Minibinder variants against a Bro-N domain-containing protein

Target, a Bro-N domain-containing protein from a termite gut metagenome (possibly a single domain of it): MKTTEKGRLSITTDRNNKQVVVFQPINNTIWMNRNELCELFGVYMQATNVAIDAIFKAKIFRVEDVCKCQRHVKGNRINYDITEVNLDVVVAMAFHLDSPNAMLLRKWFMEQLMRPKRIDFSLLNTTQNYSLN

Starting binder, 63 residues: MSSEEDEIIKQVIKKFIRLLEAIIRSLKRKAENSSGDKAKLYKKRIEIAEKYLAKLKERLREI

The two are predicted to dock like this:
């Protein structure tokens, strides 16, 4: 139930070895944890953490606007860890990473914004809404 | 109906314009604080982001 409230952004390969982006937003955004970001961008956790750290050190965003945190107790301290980031952070990460998947996503994001509007928003949750074609 | 969809698209594009402008400022600061291959890397990312920013601004004017 709660994972379906996060939406989905991923890169898959069709039968012709062409990469396609799956984008299924919920409430006009997505939420992704660090493991999902590693898979999306095709990078290891170290690169993911470095990009996230760089983005937040750059003061592009207020953390409370673009992140979810969970409370963790370590000894007698309460720590707040960033558990998920939203689409805005994902876009910024695409410009802070150099993986082939990051390059694909930069192009894909721009193409979605440049297309003539011919997709009904009520259809955003179908696979046909994420194709680069 | 069409007017509502156009306004939503405009707001999304305006949001991405602001996001790209912020990313470009961040990358420029990193380029200034870097040297050699690292600075060249940031400059390439800046060029890509600026190209996309210009396209988004043109798109916004067309709507």
């Amino acid at each position: 139930m709660k994972t379906t409230e996060k939406g989905r952004l991923s890169i898959t390969t069709d039968r012709n070895n062409k990469q396609v982006v799956v984008f299924q937003p919920i409430n006009n955004t997505i939420w992704m944890n660090r493991n999902e970001l590693c898979e999306l961008f095709g990078v290891y956790m170290q690169a993911t953490n470095v990009a996230i750290d760089a983005i937040f050190k750059a003061k592009i965003f207020r953390v409370e606007d673009v992140c979810k945190c969970q409370r963790h107790v370590k000894g007698n301290r309460i720590n707040y860890d960033i558990t998920e980031v939203n689409l805005d952070v994902v876009v910024a990460m695409a410009f802070h990473l150099d993986s082939p998947n990051a390059m694909l996503l930069r192009k894909w994001f721009m193409e979605q914004l440049m297309r003539p509007k011919r997709i009904d928003f009520s259809l955003l949750n179908t696979t046909q809404n994420y194709s680069l074609n | 109906m069409s007017s509502e969809e156009d306004e939503i698209i405009k707001q999304v594009i305006k949001k991405f314009i602001r996001l790209l402008e912020a990313i470009i400022r961040s990358l420029k600061r990193k380029a200034e604080n870097s040297s050699g291959d690292k600075a060249k890397l940031y400059k390439k990312r800046i060029e890509i982001a600026e190209k996309y920013l210009a396209k988004l601004k043109e798109r916004l004017r067309e709507i």

The site was a largely hydrophobic, mostly helical surface, contacted by two binder helices. Helix 1 laid F16, L19, A22 and I23 across target I60, F61, V91, A92, F95 and L113, while its K15 paired with target D88. Helix 2 ran from R45, beside target H96 and D98, through Y52 to L56 and R59, near target M110 to R115. All structures and outcomes here were predicted by computation, and none was measured in the lab. Each variant was made from the best design up to that point, called the working design, and compared with it.

Variant 1. I13->V with A22->K gave a predicted gain. Both lay in helix 1. I13 had only grazed target L113, and the shorter valine made no steady contact. K22 kept alanine's contact with target I60, where its long aliphatic stem could offer more surface. Elsewhere, binder L19 reached target D88, I23 reached target V91, and S26 formed a hydrogen bond to target H96. Neither swap could be credited alone, and both entered the working design.

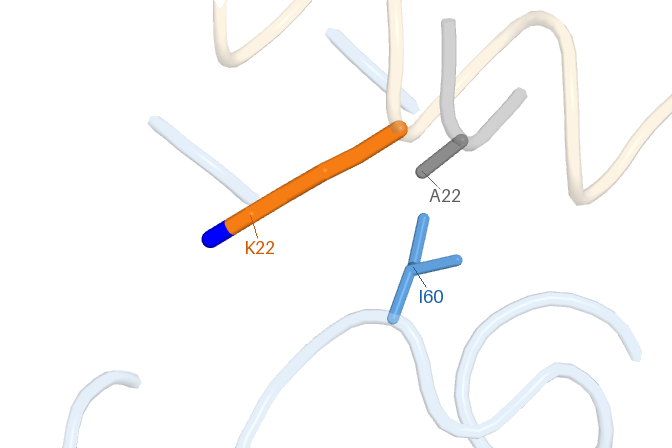
A22->K beside target I60, with the old side chain gray, the new one orange and target residues blue, as in all the close-ups. Only one of the repeated predictions is pictured each time, with dashes for its possible hydrogen bonds; some don't hold up in repeat predictions, and the text doesn't count them.

Variant 2. R59->Y, in helix 2, was predicted to stabilize the complex. Arginine had rested against target M114 and hydrogen-bonded to the backbone of target L113 and R115. Tyrosine kept the M114 contact and the R115 bond, though binder K55 lost touch with M114. An aromatic ring plausibly suited the methionine better, and the swap removed a positive charge near target R115 and K117. Y59 was carried forward.

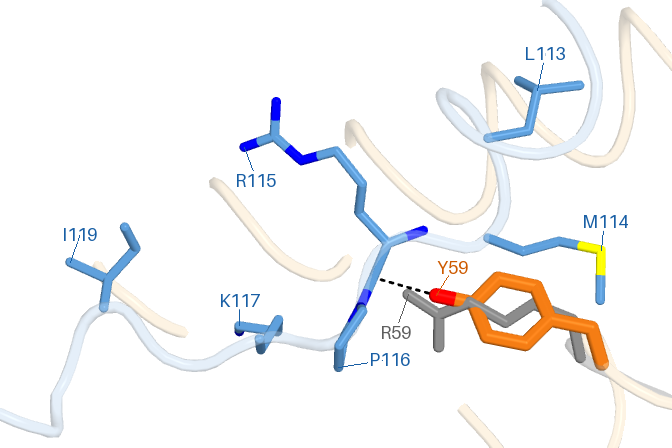
R59->Y with target L113, M114, R115, P116, K117 and I119.

Variant 3. With F16->E and R45->L, predicted affinity fell sharply. The variant could not be placed on the target with confidence, so its contacts were unknown. F16 had sat among target V91, F109 and L113, an oily setting ill suited to a carboxylate. R45 had made a salt bridge to target D98 and a hydrogen bond to the target H96 backbone, neither possible for a leucine side chain. Either swap could have been responsible, and both were dropped.

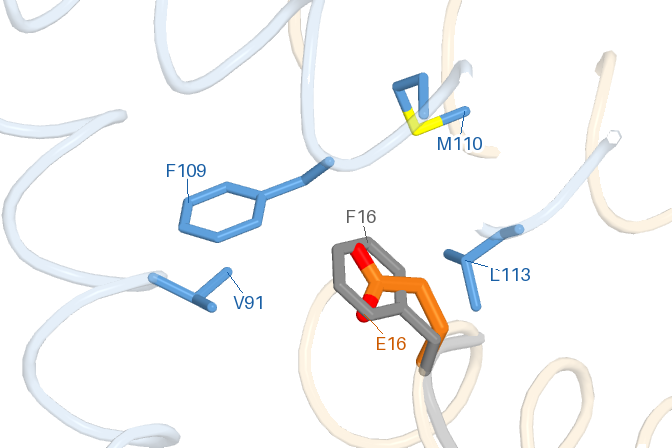
F16->E, laid onto the earlier design's pose, with target V91, F109, M110 and L113.

Variant 4. The pair S2->A and R45->K underperformed in silico. Position 2, at the start of helix 1, made no steady target contact as either residue. K45 reproduced arginine's interactions with target H96 and D98, so the contacts did not explain the loss. Lysine may have held them less well than the broad guanidinium group, or serine may have helped cap the helix. Neither swap was kept.

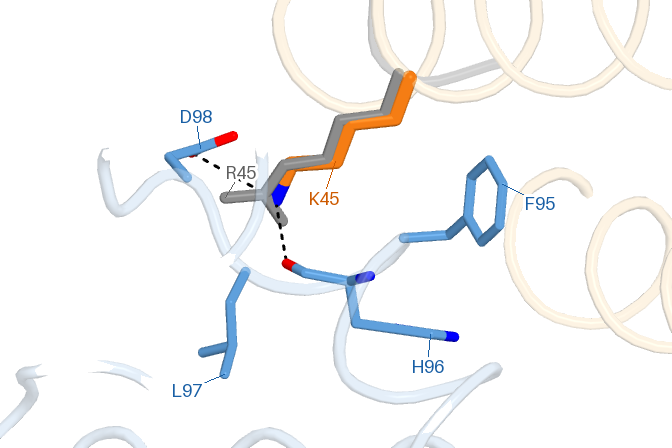
R45->K with target F95, H96, L97 and D98.

Variant 5. I9->L left predicted affinity essentially unchanged. This helix 1 side chain moved from target K117 to the neighboring P116, and binder I48 gained contact with target R106. Exchanging similar hydrophobic residues at the edge of the site apparently mattered little. The working design retained I9.

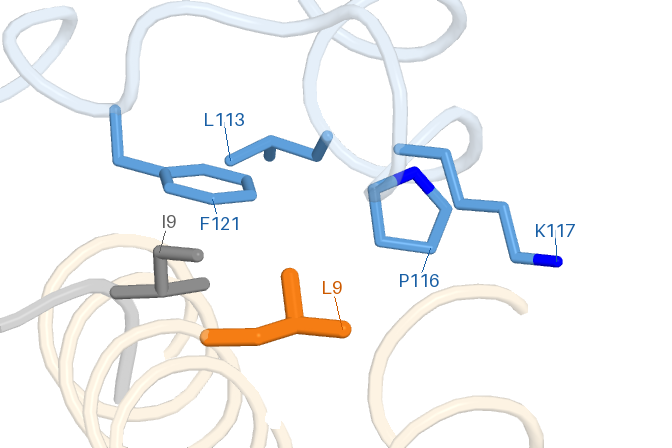
I9->L with target L113, P116, K117 and F121.

Variant 6. Combining I48->Y and L56->I in helix 2 produced a predicted loss. I48 had brushed target F95 and R106, and the larger tyrosine brushed only R106. L56 had contacted target M110, L113 and M114, whereas isoleucine reached only M110. Branching close to the backbone may have fitted poorly at 56, but the two effects were not separated. Both swaps were set aside.

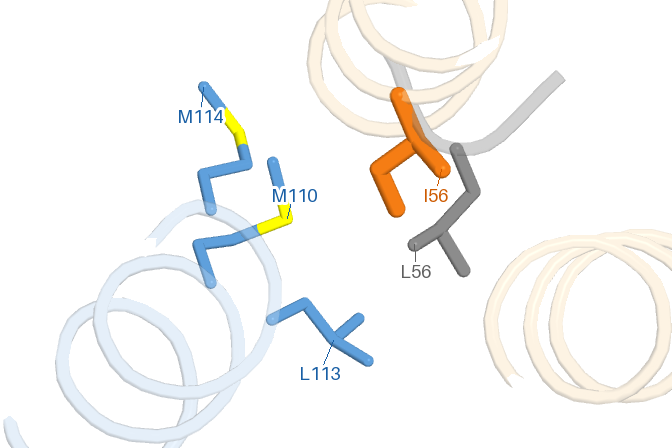
L56->I with target M110, L113 and M114.

Variant 7. I23->Y with A49->V was predicted to destabilize the complex severely, and no reliable binding arrangement emerged. I23, in helix 1, had nestled against target V91, A92 and F95, while A49 met the same F95 from helix 2. Both swaps added bulk in the middle of the interface, so crowding was a reasonable explanation, although it could not be pinned on either. The working design stayed as it was.

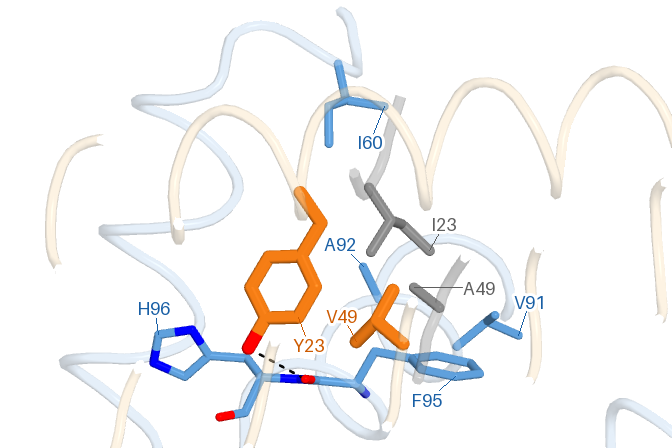
I23->Y and A49->V with target I60, V91, A92, F95 and H96.

Variant 8. A49->S lowered predicted affinity. Alanine's methyl group had rested against target F95, which serine only skimmed. Binder L27 also lost F95, and binder L19 and R29 lost target D88 and A58, respectively. A hydroxyl was probably a poor match for the nonpolar ring, and serine also favors helices less than alanine does. A49 remained.

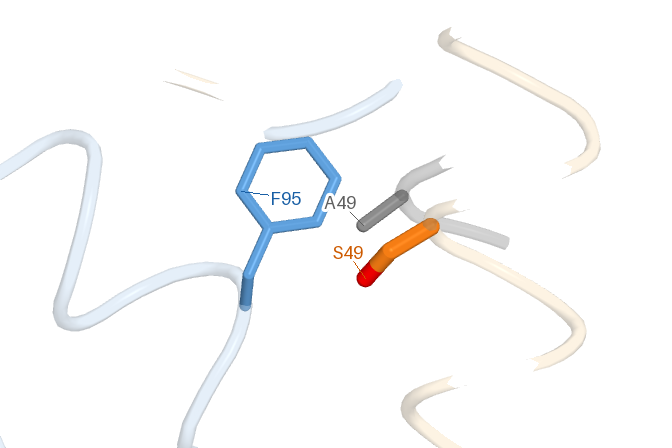
A49->S beside target F95.

Variant 9. I23->L brought a large predicted loss. Leucine still touched target F95, but exchanged target V91 and A92 for I60 and H96. Binder K15 gained a salt bridge to target D88, while F16, L19 and S26 lost target F109, D88 and I60, respectively. Since the two residues are isomers, the result pointed to shape: isoleucine's branching seemed to fit this spot better. The swap was rejected.

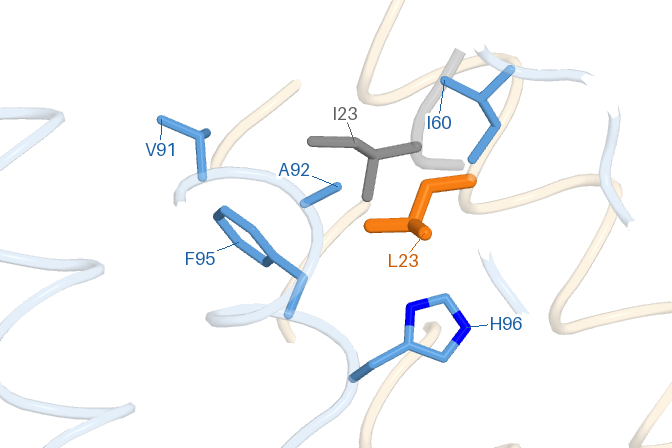
I23->L with target I60, V91, A92, F95 and H96.

Variant 10. Together, I23->L and Y59->R underperformed in silico. L23 again left target V91 and A92 for I60 and H96, and binder S26 lost its hydrogen bond to H96. R59 restored the bond to the target L113 backbone. The loss was milder than with I23->L alone, even though tyrosine had earlier been preferred at 59, so the effects did not simply add. The contacts offered no clear reason, and neither swap was adopted.

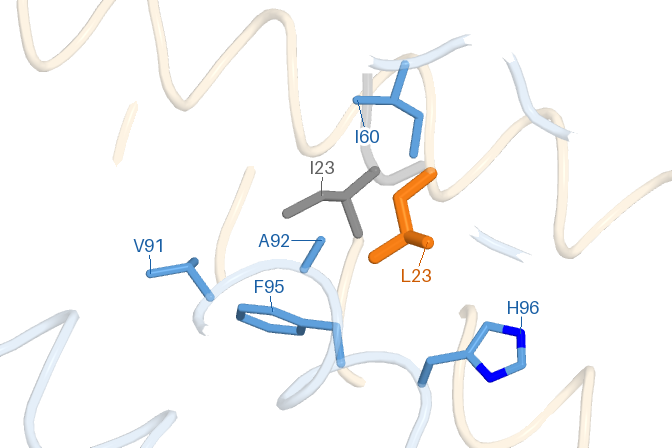
I23->L, from the double swap, with target I60, V91, A92, F95 and H96.

Variant 11. Predicted affinity dropped steeply with Y59->Q. Glutamine still touched target M114, and its hydrogen bond went to that residue's backbone instead of R115's. Binder L56 lost M114, and more distant contacts with target F95 and A58 disappeared. Glutamine, like tyrosine, is neutral, so removing arginine's charge was evidently not enough. The ring's broad surface was the likelier advantage, and Y59 stayed.

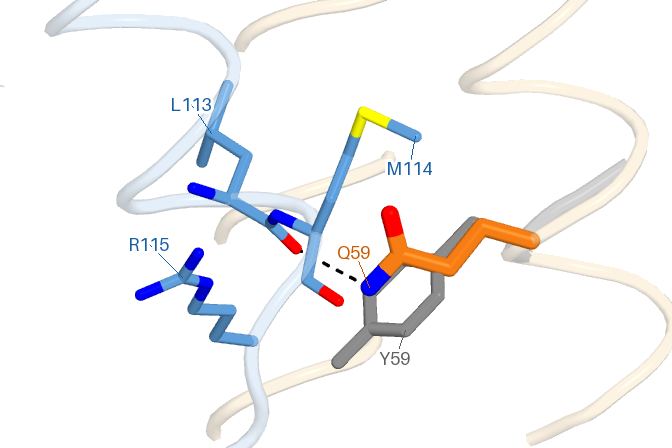
Y59->Q with target L113, M114 and R115.

Variant 12. L56->A outperformed the working design in silico. Leucine had contacted target M110, L113 and M114, while alanine merely grazed M110. Helix 1 contacts also changed: F16 traded target F109 for F95, I23 traded target V91 for H96, and K15 paired with target D88 as L19 let go of it. The local loss of contact did not explain the gain, but a small side chain may have let the helices settle more comfortably. A56 joined the working design.

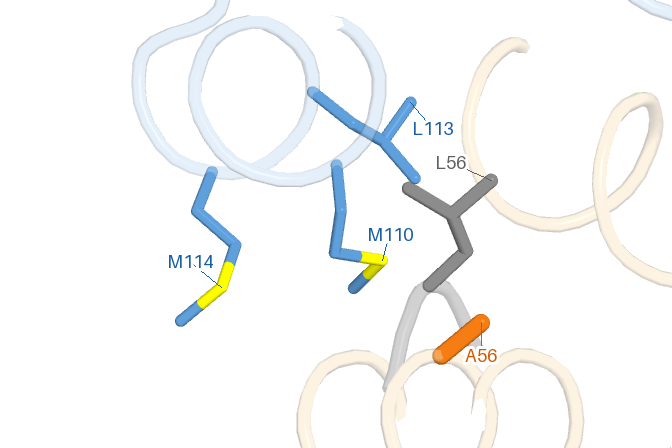
L56->A with target M110, L113 and M114.

Variant 13. I23->L, now alongside A56, was predicted to destabilize the complex strongly. Leucine kept target F95 and H96 but moved from target A92 to I60. On helix 2, Y52 lost a hydrogen bond to the target K107 backbone. The extra room at 56 had apparently not eased the shape requirement at 23, and I23 was retained.

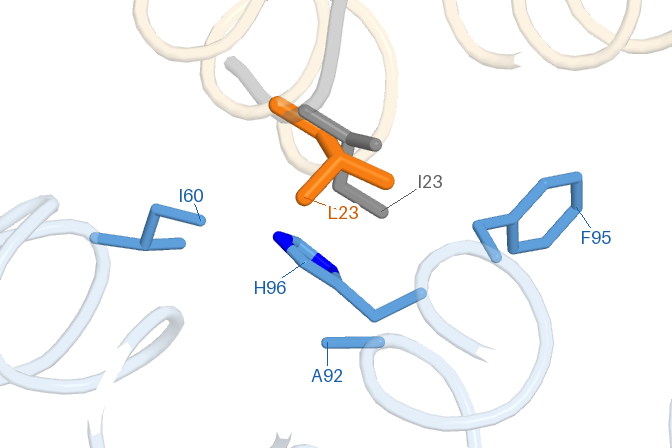
I23->L in the A56 design, with target I60, A92, F95 and H96.

Variant 14. F16->A performed about as well as the working design in silico. Phenylalanine had touched target V91, F95 and L113, and alanine kept only L113. The binder shifted, bringing its L19, L20 and I23 against target D88, F109 and V91, respectively, while the K15 salt bridge and the Y52 backbone bond were lost. The new packing may have compensated for the missing ring. With no predicted gain, F16 stayed.

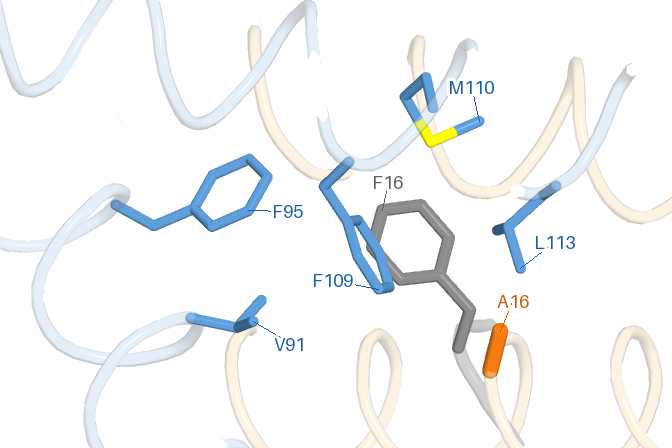
F16->A with target V91, F95, F109, M110 and L113.

Variant 15. K22->V caused a large predicted loss. Valine still touched target I60, but the binder changed position. Its S26 regained the hydrogen bond to target H96, while F16 lost target F95 and Y52 lost its bond to target K107. A rigid, branched side chain may have sat against I60 less easily than flexible lysine or small alanine, and valine is also a weaker helix former. K22 was kept.

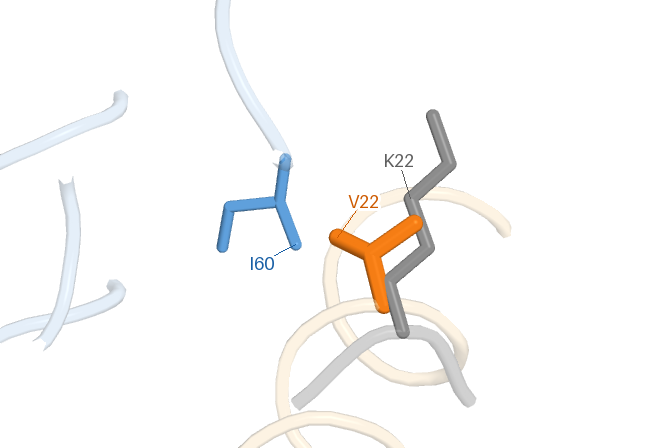
K22->V beside target I60.

Variant 16. With E4->G and I23->L, predicted affinity fell heavily. Position 4 made no steady target contact before or after, though glycine could have loosened the start of helix 1. L23 kept target A92, F95 and H96 and added I60, so lost contacts did not account for the result. Earlier variants made leucine the likelier cause, without clearing glycine. Both swaps were discarded.

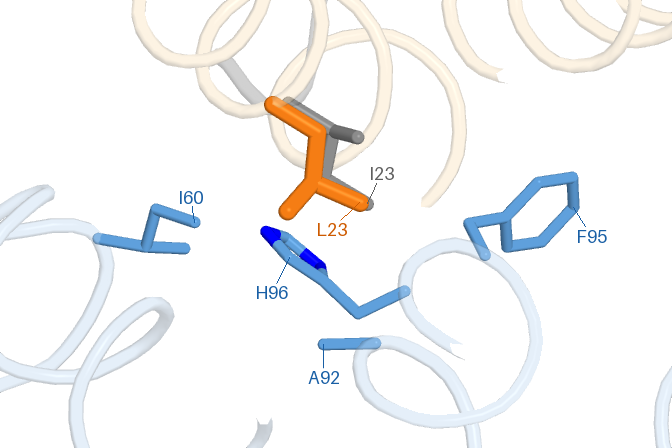
I23->L, from the variant also carrying E4->G, with target I60, A92, F95 and H96.

The best design overall was variant 12, carrying I13->V, A22->K, L56->A and R59->Y. It far outperformed the starting binder in silico, and its interface was modelled with confidence.

Final binder: MSSEEDEIIKQVVKKFIRLLEKIIRSLKRKAENSSGDKAKLYKKRIEIAEKYLAKAKEYLREI

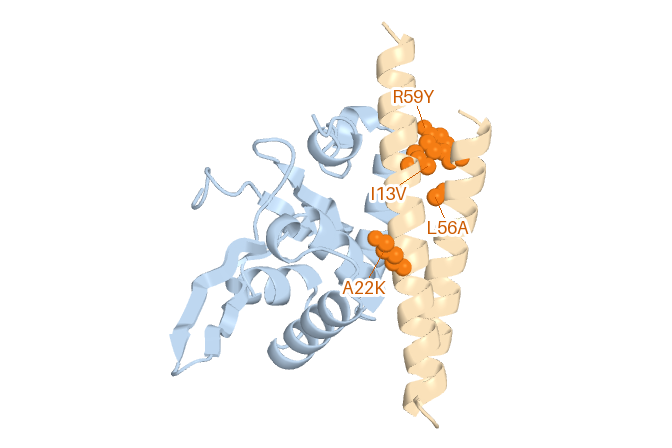
The whole final complex, with the target pale blue, the binder pale orange and side chains that differ from the start as orange spheres.

The predictions favored a closely fitted nonpolar center around target F95. Binder position 23 called for isoleucine, and every variant with leucine there was a predicted loss. Position 49 was better as alanine than as serine, and a variant enlarging both 23 and 49 fared very poorly. Binder L19, L20 and Y52 completed this center but were never varied. F16 could shrink to alanine at little predicted cost, with a shift in pose.

Around that center, the predictions favored tyrosine at binder 59 against target M114, ahead of arginine and well ahead of glutamine, along with a small alanine at 56. Lysine at 22, beside target I60, did far better than valine. Binder K15 and R45 supplied positive charges for target D88 and D98, although neither was tested alone. The changes to avoid were altered branching or added bulk at the center, a polar group against target F95, and loss of the ring at 59.